Editing an antibody against a fimbrial protein

The target is a fimbrial protein from Gammaproteobacteria, or possibly one domain of it. Fimbriae are hair-like bacterial surface fibers, often used for adhesion.

The site includes an acidic loop from Asp125 to Val130 and another around Asp139 and Asp141. Nearby are Phe67, Phe124, Pro150 and Lys154. The binder is an antibody Fv, numbered sequentially along each chain; its residues carry a VH or VL label, and unlabelled residues are the target's.

Target sequence: MKMSKKFLAGALIFSACSALSTVAQADNTITFNGIVSDTTCTATIDGGVTAIDMGTTSVADLKAYTFGAAKNFSFSLADCPTAEEGGNSVARVTFGGVSDTANSDYFKNQATDEPATGVAVALFDEAGNVMKNNEEGSDVDISSGAATIPFTVKMVKSGDADPTKGTVQTTVTYNVTYH

Starting Fv: VH: QVQLVQSGAEVKKPGSSVKVSCKASGGSLLDRAIGWVRQAPGQGLEWVGSVNAFIEFVNYARKFQGRVTITADKSSNIAYMELTSLRFEDTAVYYCARAGLTKKTPGRPRYGYYFDVWGQGTTVTVSS VL: QSALTQPPSASGSPGQSVTISCTGTYNNPLRYNSVSWYQQHAGKVPKLMIFEVSQRPSGVPDRFSGSKSGNTASLTVSGLQAEDEADYYCSSYAYSIREIVFGGGTKLTVL

A model of the two together, with the target as the first chain:
Amino acid sequence: MKMSKKFLAGALIFSACSALSTVAQADNTITFNGIVSDTTCTATIDGGVTAIDMGTTSVADLKAYTFGAAKNFSFSLADCPTAEEGGNSVARVTFGGVSDTANSDYFKNQATDEPATGVAVALFDEAGNVMKNNEEGSDVDISSGAATIPFTVKMVKSGDADPTKGTVQTTVTYNVTYH
Amino acid sequence: QVQLVQSGAEVKKPGSSVKVSCKASGGSLLDRAIGWVRQAPGQGLEWVGSVNAFIEFVNYARKFQGRVTITADKSSNIAYMELTSLRFEDTAVYYCARAGLTKKTPGRPRYGYYFDVWGQGTTVTVSS
Amino acid sequence: QSALTQPPSASGSPGQSVTISCTGTYNNPLRYNSVSWYQQHAGKVPKLMIFEVSQRPSGVPDRFSGSKSGNTASLTVSGLQAEDEADYYCSSYAYSIREIVFGGGTKLTVL
């Protein structure tokens, strides 16, 4: 297992989770992996993090409202060739991961240490529409050479069974396509 | 049908603040974003900002950044706009308005960037 | 100073057609199909007439139509009637700055 650079980079970027696993907080995270394709722009989340702490959501809120508390984050595209430089004018973001078994639009809870059951993870665009698993998002104007897109993550009740207490962790992969 | 009912007219001195309320009936604030649009006497419409209570996201026009706070209280079904450090040019009618749906994806509603239901307006007068 | 420019006035006689223009100036407010049009009679609240360039809400007469070509959106009022006399505002989402912008308004007079 000689993936120590990825682990070390993950430890520094996962600053709360991997390198200092004795820290008392950061139980509920969503982790982002980028897919390198024909990259025209540099993509970052919240200035360079790879994990977002979703915070705590009560079982009562999930039962009453289906969704937990919102956590907003920014997806930034930078160093894009401008339209004057012959670059693309549109980008689209796709989030992909392991589907929740009860609702394939959502991401499965992949926590292994005391996992919550009946809980999944949902992503939303800037207007509040669900970013479905493996579905392309809306057009993003990159003609100026950059863009910043707000997204939101929420925990969500999965299926008909009552949720249980526990940890929630999911890993999603983002992909950016250019048009 | 959804209706938006706003608080009554306000007279304020320069440097003070105002908080306008917008109560939804016939629907939940969680269903749609609420925008705030103002109109100074004899002038056009100007967007101040919007709140989406479902994703807990607020967006302000840069002109008002730092002076405006827009909130939504899902339990009371009321949205608020607070404008501070009032100036004479803030004299206007302040409308709340509900975002409409897009038709881009048949059978799956998406939120649009237009306003389909308007409140009656709240006149704010800033005078000495 | 708006990123959307409208003529300050327009006029027509009953039964004629009038077209009100809405031209983007900065921040590419007409890049996407988010244009809406609002009618406002004096002392009244704005009313949505057109959304997403050309869609009419239920209850808006089909003599109101919208279009967009290049950097200009247009509202056309055909079969002009006296009650069409009002102020008309275009609006769009300027995606590059993430703001909703309004044009300066056009006062339509029915002669």

Every structure and binding effect here comes from computation, and none has been measured. Each mutant is made from, and compared with, the best design so far, called the template.

Mutant 1. What does VL Y95K do in CDR-L3, where the tyrosine rests against Val140? Prediction: binding is essentially unchanged. The lysine gives up that packing and hydrogen-bonds to the Asp139 backbone, apparently an even trade. The template stays.

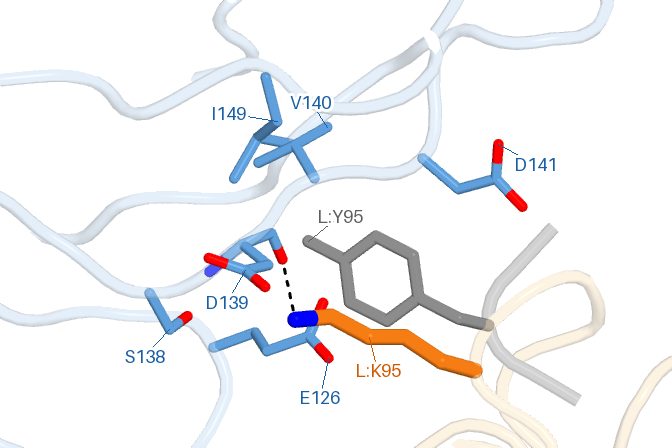
VL Y95K near Asp139, Val140 and Asp141, with the old side chain gray, the new one orange and target residues blue. Here and below, any dashes link polar atoms that lie close in one sampled model; only those that persist from model to model count as bonds in the text.

Mutant 2. Next door, VL Ala94 has no steady target contact, so how does VL A94D fare? Prediction: it is a better predicted binder and becomes the template. The aspartate makes no steady contact either, though VL Tyr32 now packs against Val90. The benefit may be indirect, perhaps through the shape of CDR-L3.

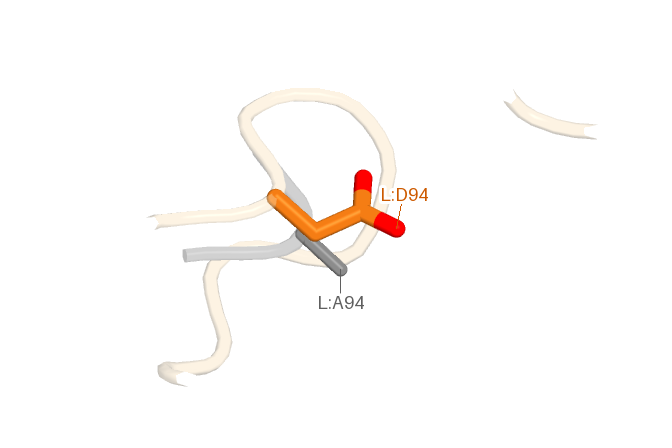
VL A94D, with no target residue close enough to draw.

Mutant 3. VH Phe54 in CDR-H2 nestles against Phe67, Phe124 and Lys154, and its backbone hydrogen-bonds to Lys154. What happens with VH F54R? Prediction: affinity falls sharply in the model, and the edit is dropped. No reliable bound arrangement emerges. A positive charge probably suits neither the aromatic patch nor the lysine beside it.

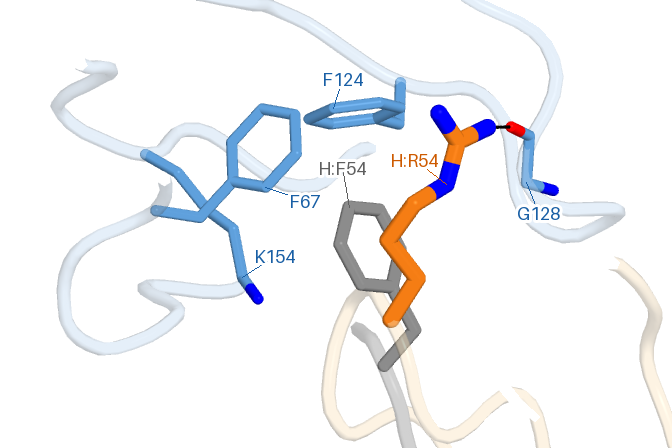
VH F54R beside Phe67, Phe124 and Lys154.

Mutant 4. What comes of pairing VH K104R, at a CDR-H3 position without steady contact, with VL Y93K, where the tyrosine hydrogen-bonds to Glu126? Prediction: the pair is predicted to boost binding, and both edits enter the template. VL Lys93 forms a salt bridge with Glu126, while VH Arg104 stays clear of the target. VH Tyr113 gains a hydrogen bond to the Ala127 backbone, and CDR-L1 loses contacts with Asp139 and Asp141. Charge pairing is a plausible cause, but neither edit is tested alone.

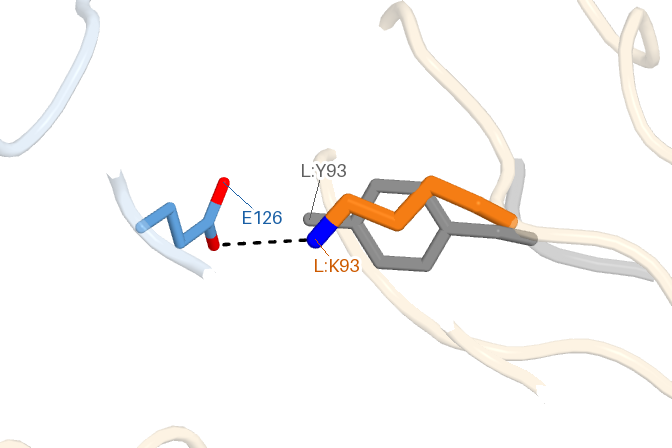
VL Y93K beside Glu126.

Mutant 5. How about VH F54L, replacing the ring in the aromatic patch, together with VL R31Y, where the CDR-L1 arginine only grazes Asp141? Prediction: this is a far poorer predicted binder, so neither edit is kept. The leucine retains Phe67 and the backbone bond but loses its packing on Phe124 and Lys154; the tyrosine just brushes Ala83 and Ser143. The Fv shifts, breaking the salt bridge from VL Arg98 to Glu126. Leucine may underfill the patch, though either edit could contribute.

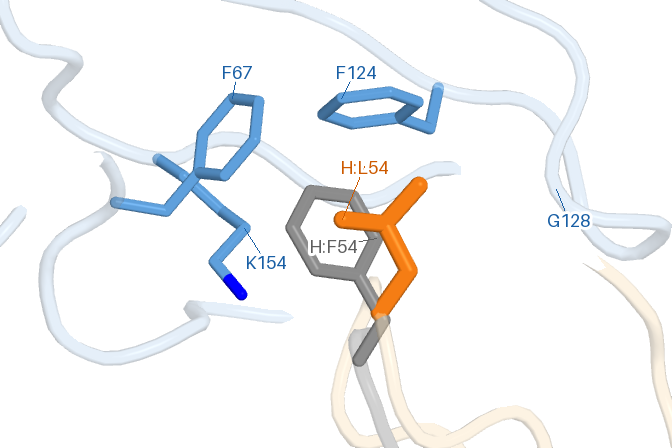
VH F54L beside Phe67, Phe124 and Lys154.

Mutant 6. VH Pro109 in CDR-H3 makes no lasting target contact, so what follows from VH P109R? Prediction: binding is greatly reduced in the model, and the proline stays. The arginine hardly reaches Asn129, VH Tyr113 loses its bond to Ala127, and VH Arg108 moves against the like-charged Lys132. Proline restricts the backbone and may be holding this loop in shape.

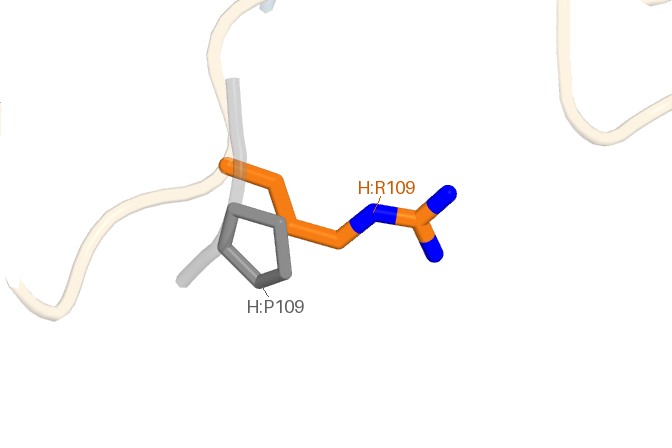
VH P109R, with no target residue within drawing range.

Mutant 7. VH Leu101, also in CDR-H3, likewise lacks a steady contact. What does VH L101A do? Prediction: the mutant is superior by the score and becomes the template. The alanine is also out of contact, but VH Ile55 now packs against Glu126 and VH Arg108 against Phe67, while VH Tyr111 leaves Gly128. Less bulk may let the loops settle differently.

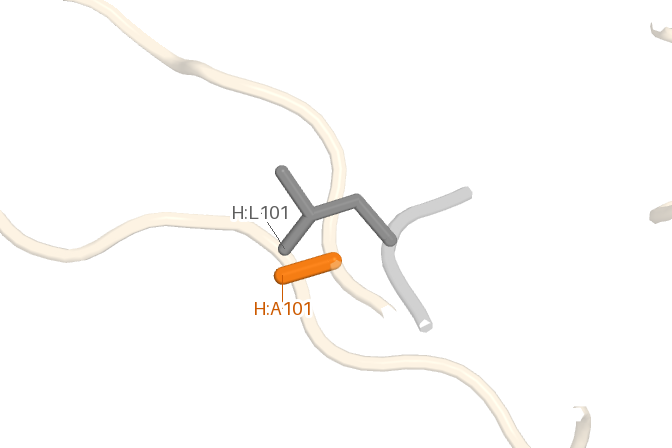
VH L101A, with no target residue near enough to show.

Mutant 8. VL Arg98 in CDR-L3 lies against Glu126 and forms a salt bridge with it. What is the effect of VL R98N? Prediction: it is predicted to diminish binding and is set aside. The asparagine hydrogen-bonds to Glu126 and touches Pro150, while VH Asn52 loses its bond to the Ala127 backbone. The shorter side chain may cover Glu126 too poorly to keep its neighbors in place.

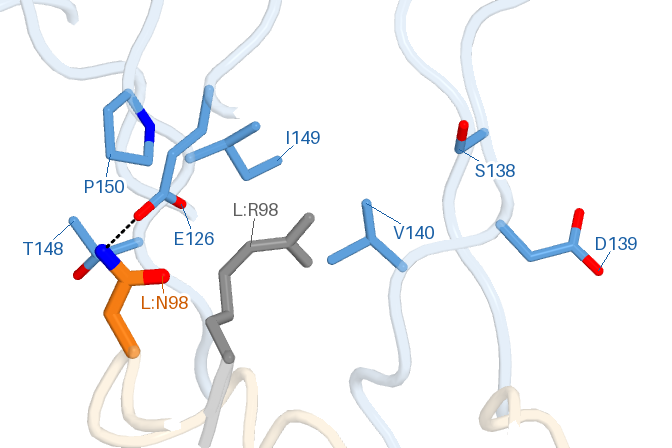
VL R98N near Glu126, Ile149 and Pro150.

Mutant 9. What does VL R31Y do alone, replacing the arginine that skims Asp141? Prediction: the mutant is inferior by the score, and the template stands. The tyrosine finds no steady partner, the Fv shifts again, and the bond from VH Asn52 to Ala127 disappears. The arginine may help orient the Fv through longer-range attraction to the acidic loop. This edit could therefore account for part of the loss in mutant 5.

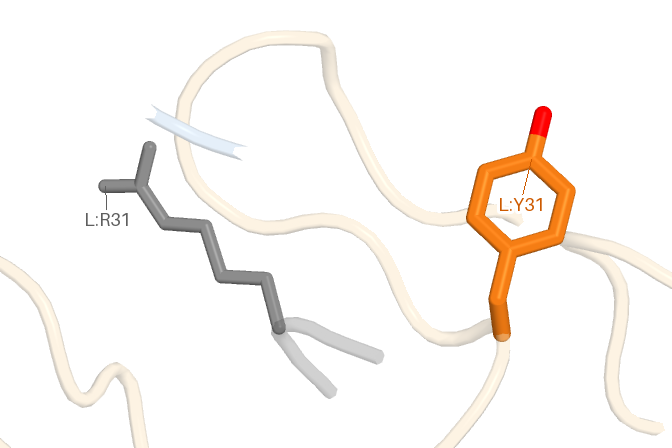
VL R31Y, with the old binder overlaid on the new pose and no target residue close enough to draw.

Mutant 10. VL Asn28 in CDR-L1 hydrogen-bonds to Asp141, so how does VL N28Y compare? Prediction: binding is about level in the model, and the asparagine stays. The tyrosine makes no steady contact, suggesting that the lost bond contributes little.

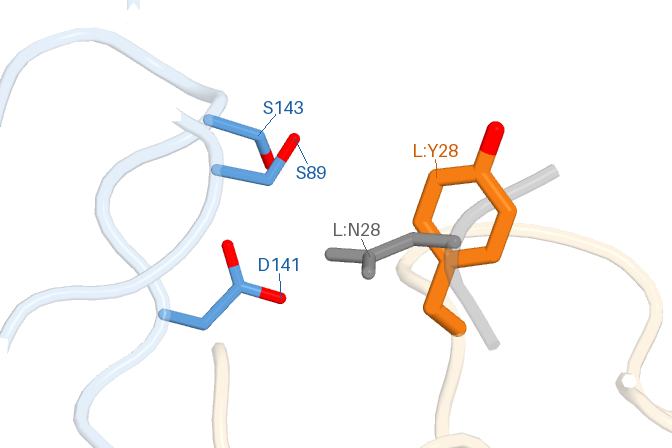
VL N28Y near Ser89, Asp141 and Ser143.

Mutant 11. What if VL R98F puts a ring in place of the arginine paired with Glu126? Prediction: there is no clear change in predicted affinity, and the template is retained. The salt bridge goes, but the phenylalanine packs against Glu126, Ile149 and Pro150, and VH Tyr113 gains a hydrogen bond to Glu126. Alongside mutant 8, this suggests that a large side chain can make up for the missing charge.

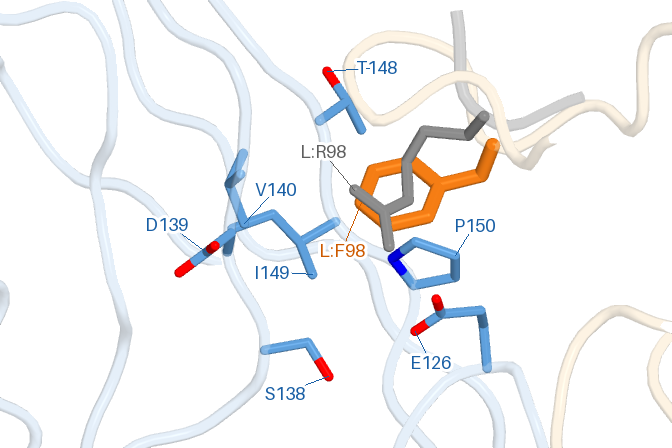
VL R98F near Glu126, Ile149 and Pro150.

Mutant 12. VH Asn52 in CDR-H2 hydrogen-bonds to the Ala127 backbone, and VL Asn28 to Asp141. What do VH N52R and VL N28K do together? Prediction: modelled affinity falls steeply, and both are discarded. The arginine bonds to the backbone of Glu126 and Ala127 and presses on Ala127, while the lysine has no steady contact. Since VL position 28 tolerates tyrosine, crowding by the arginine is the likelier cause, though this pair cannot establish it.

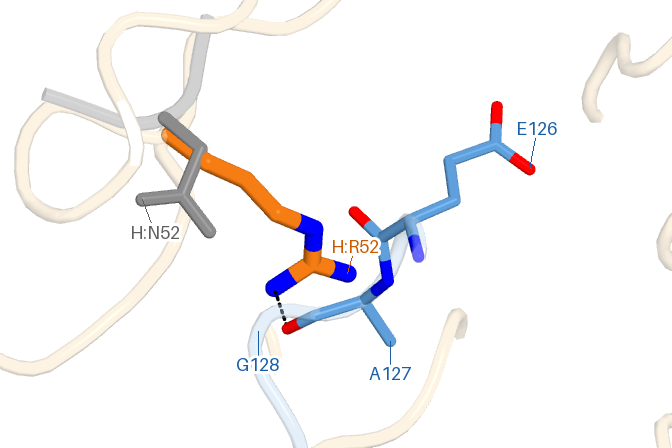
VH N52R beside Glu126, Ala127 and Gly128.

Mutant 13. How does VL Y95K behave in the current template, where the tyrosine only brushes Asp139 and Asp141? Prediction: once more, predicted binding is unchanged, and the edit is left out. The lysine again bonds to the Asp139 backbone, while VL Ser96 loses its packing on Asp141. The position seems tolerant.

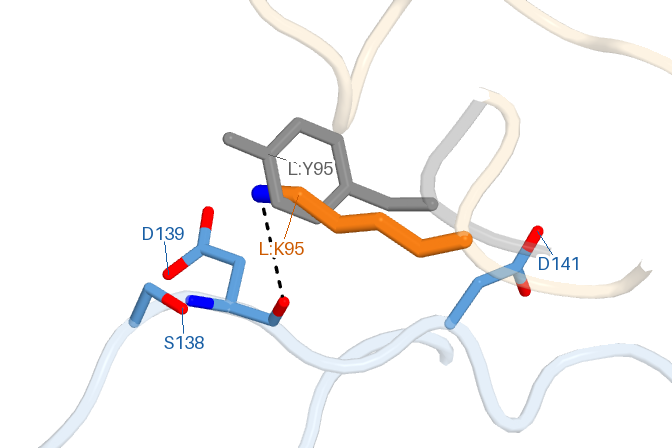
VL Y95K near Ser138, Asp139 and Asp141.

Mutant 14. VH Arg110 lightly touches Asn129, while VL Ser96 sits against Asp141 and hydrogen-bonds to it. What results from VH R110N with VL S96D? Prediction: the mutant is about equal by the score and is not adopted. The asparagine still skims Asn129, and the aspartate only grazes Asp141 and Ser144. Both positions may be peripheral, unless their effects cancel.

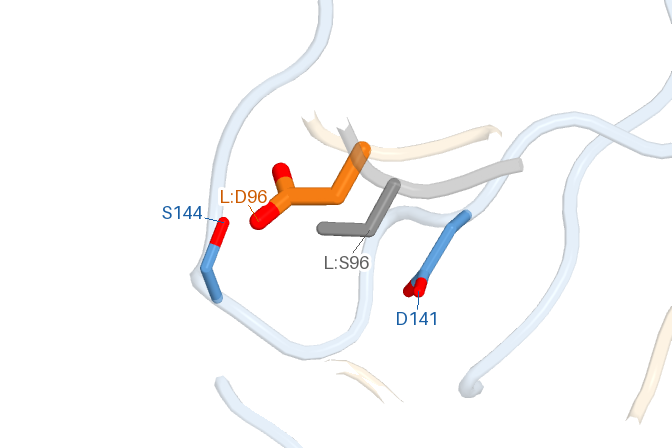
VL S96D near Asp141 and Ser144.

Mutant 15. VH Tyr111 packs against Asn129 and hydrogen-bonds to it through its own backbone. What does VH Y111I change? Prediction: modelled affinity holds steady, and the tyrosine remains. Isoleucine loses the packing but keeps the backbone bond, which may matter more than the ring.

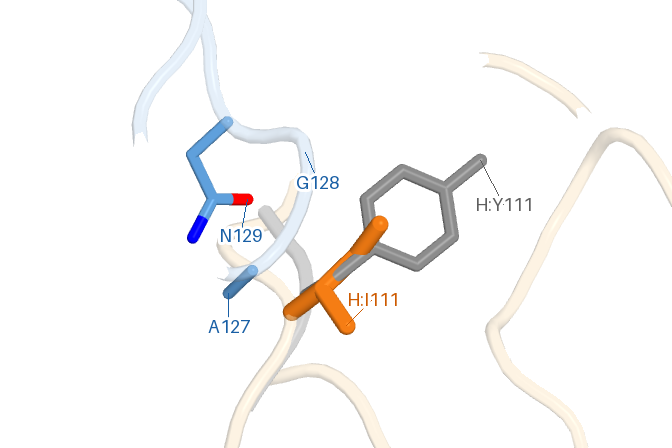
VH Y111I beside Ala127, Gly128 and Asn129.

Mutant 16. What does VH N52D do to the asparagine's link with the Ala127 backbone? Prediction: the mutant is a much poorer predicted binder and is not kept. The aspartate loses the bond and scarcely touches Ala127 and Gly128. Though similar in size, it cannot donate a side-chain hydrogen bond and brings negative charge to an acidic loop. With mutant 12, this suggests a need for a compact, neutral donor.

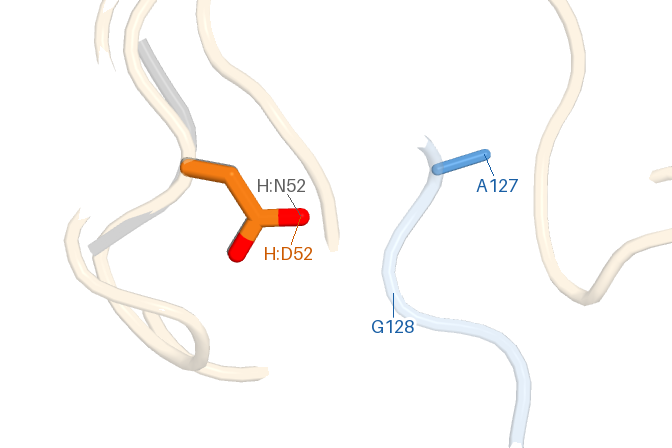
VH N52D beside Ala127 and Gly128.

The best design overall is mutant 7, carrying VH L101A, VH K104R, VL Y93K and VL A94D. It is a far better predicted binder than the start, with a confidently modelled interface.

Final Fv: VH: QVQLVQSGAEVKKPGSSVKVSCKASGGSLLDRAIGWVRQAPGQGLEWVGSVNAFIEFVNYARKFQGRVTITADKSSNIAYMELTSLRFEDTAVYYCARAGATKRTPGRPRYGYYFDVWGQGTTVTVSS VL: QSALTQPPSASGSPGQSVTISCTGTYNNPLRYNSVSWYQQHAGKVPKLMIFEVSQRPSGVPDRFSGSKSGNTASLTVSGLQAEDEADYYCSSKDYSIREIVFGGGTKLTVL

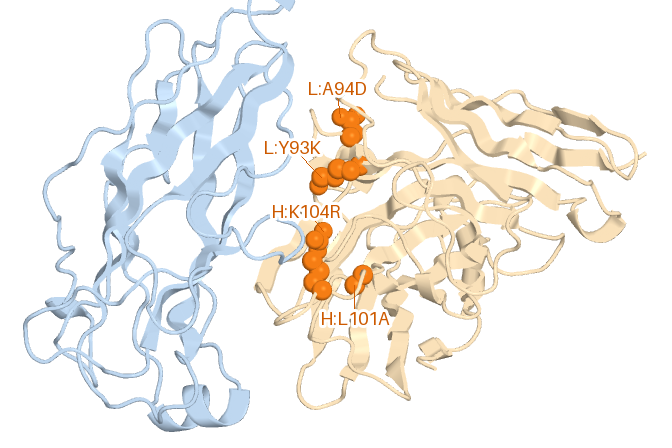
The final complex, with the target pale blue, the binder pale orange and side chains that differ from the start as orange spheres.

What does this target want? The predictions favor an interface anchored by CDR-H2: an aromatic ring at VH 54 against Phe67 and Phe124, and a small neutral hydrogen-bond donor at VH 52 facing Ala127. VH Ile55 and VH Phe57 add packing but are never varied. Around Glu126, they favor a large side chain at VL 98, either arginine or phenylalanine, and lysine at VL 93, though its gain comes in a paired edit. Away from direct contact, they favor alanine at VH 101, proline at VH 109, arginine at VL 31 and aspartate at VL 94. VL 28, VL 95 and VH 111 tolerate the single edits tried.

The predictions argue against charge at VH 52 or VH 54, asparagine at VL 98, tyrosine at VL 31 and arginine in place of VH Pro109. An acidic site does not reward every added positive charge, and residues that never touch it can still matter.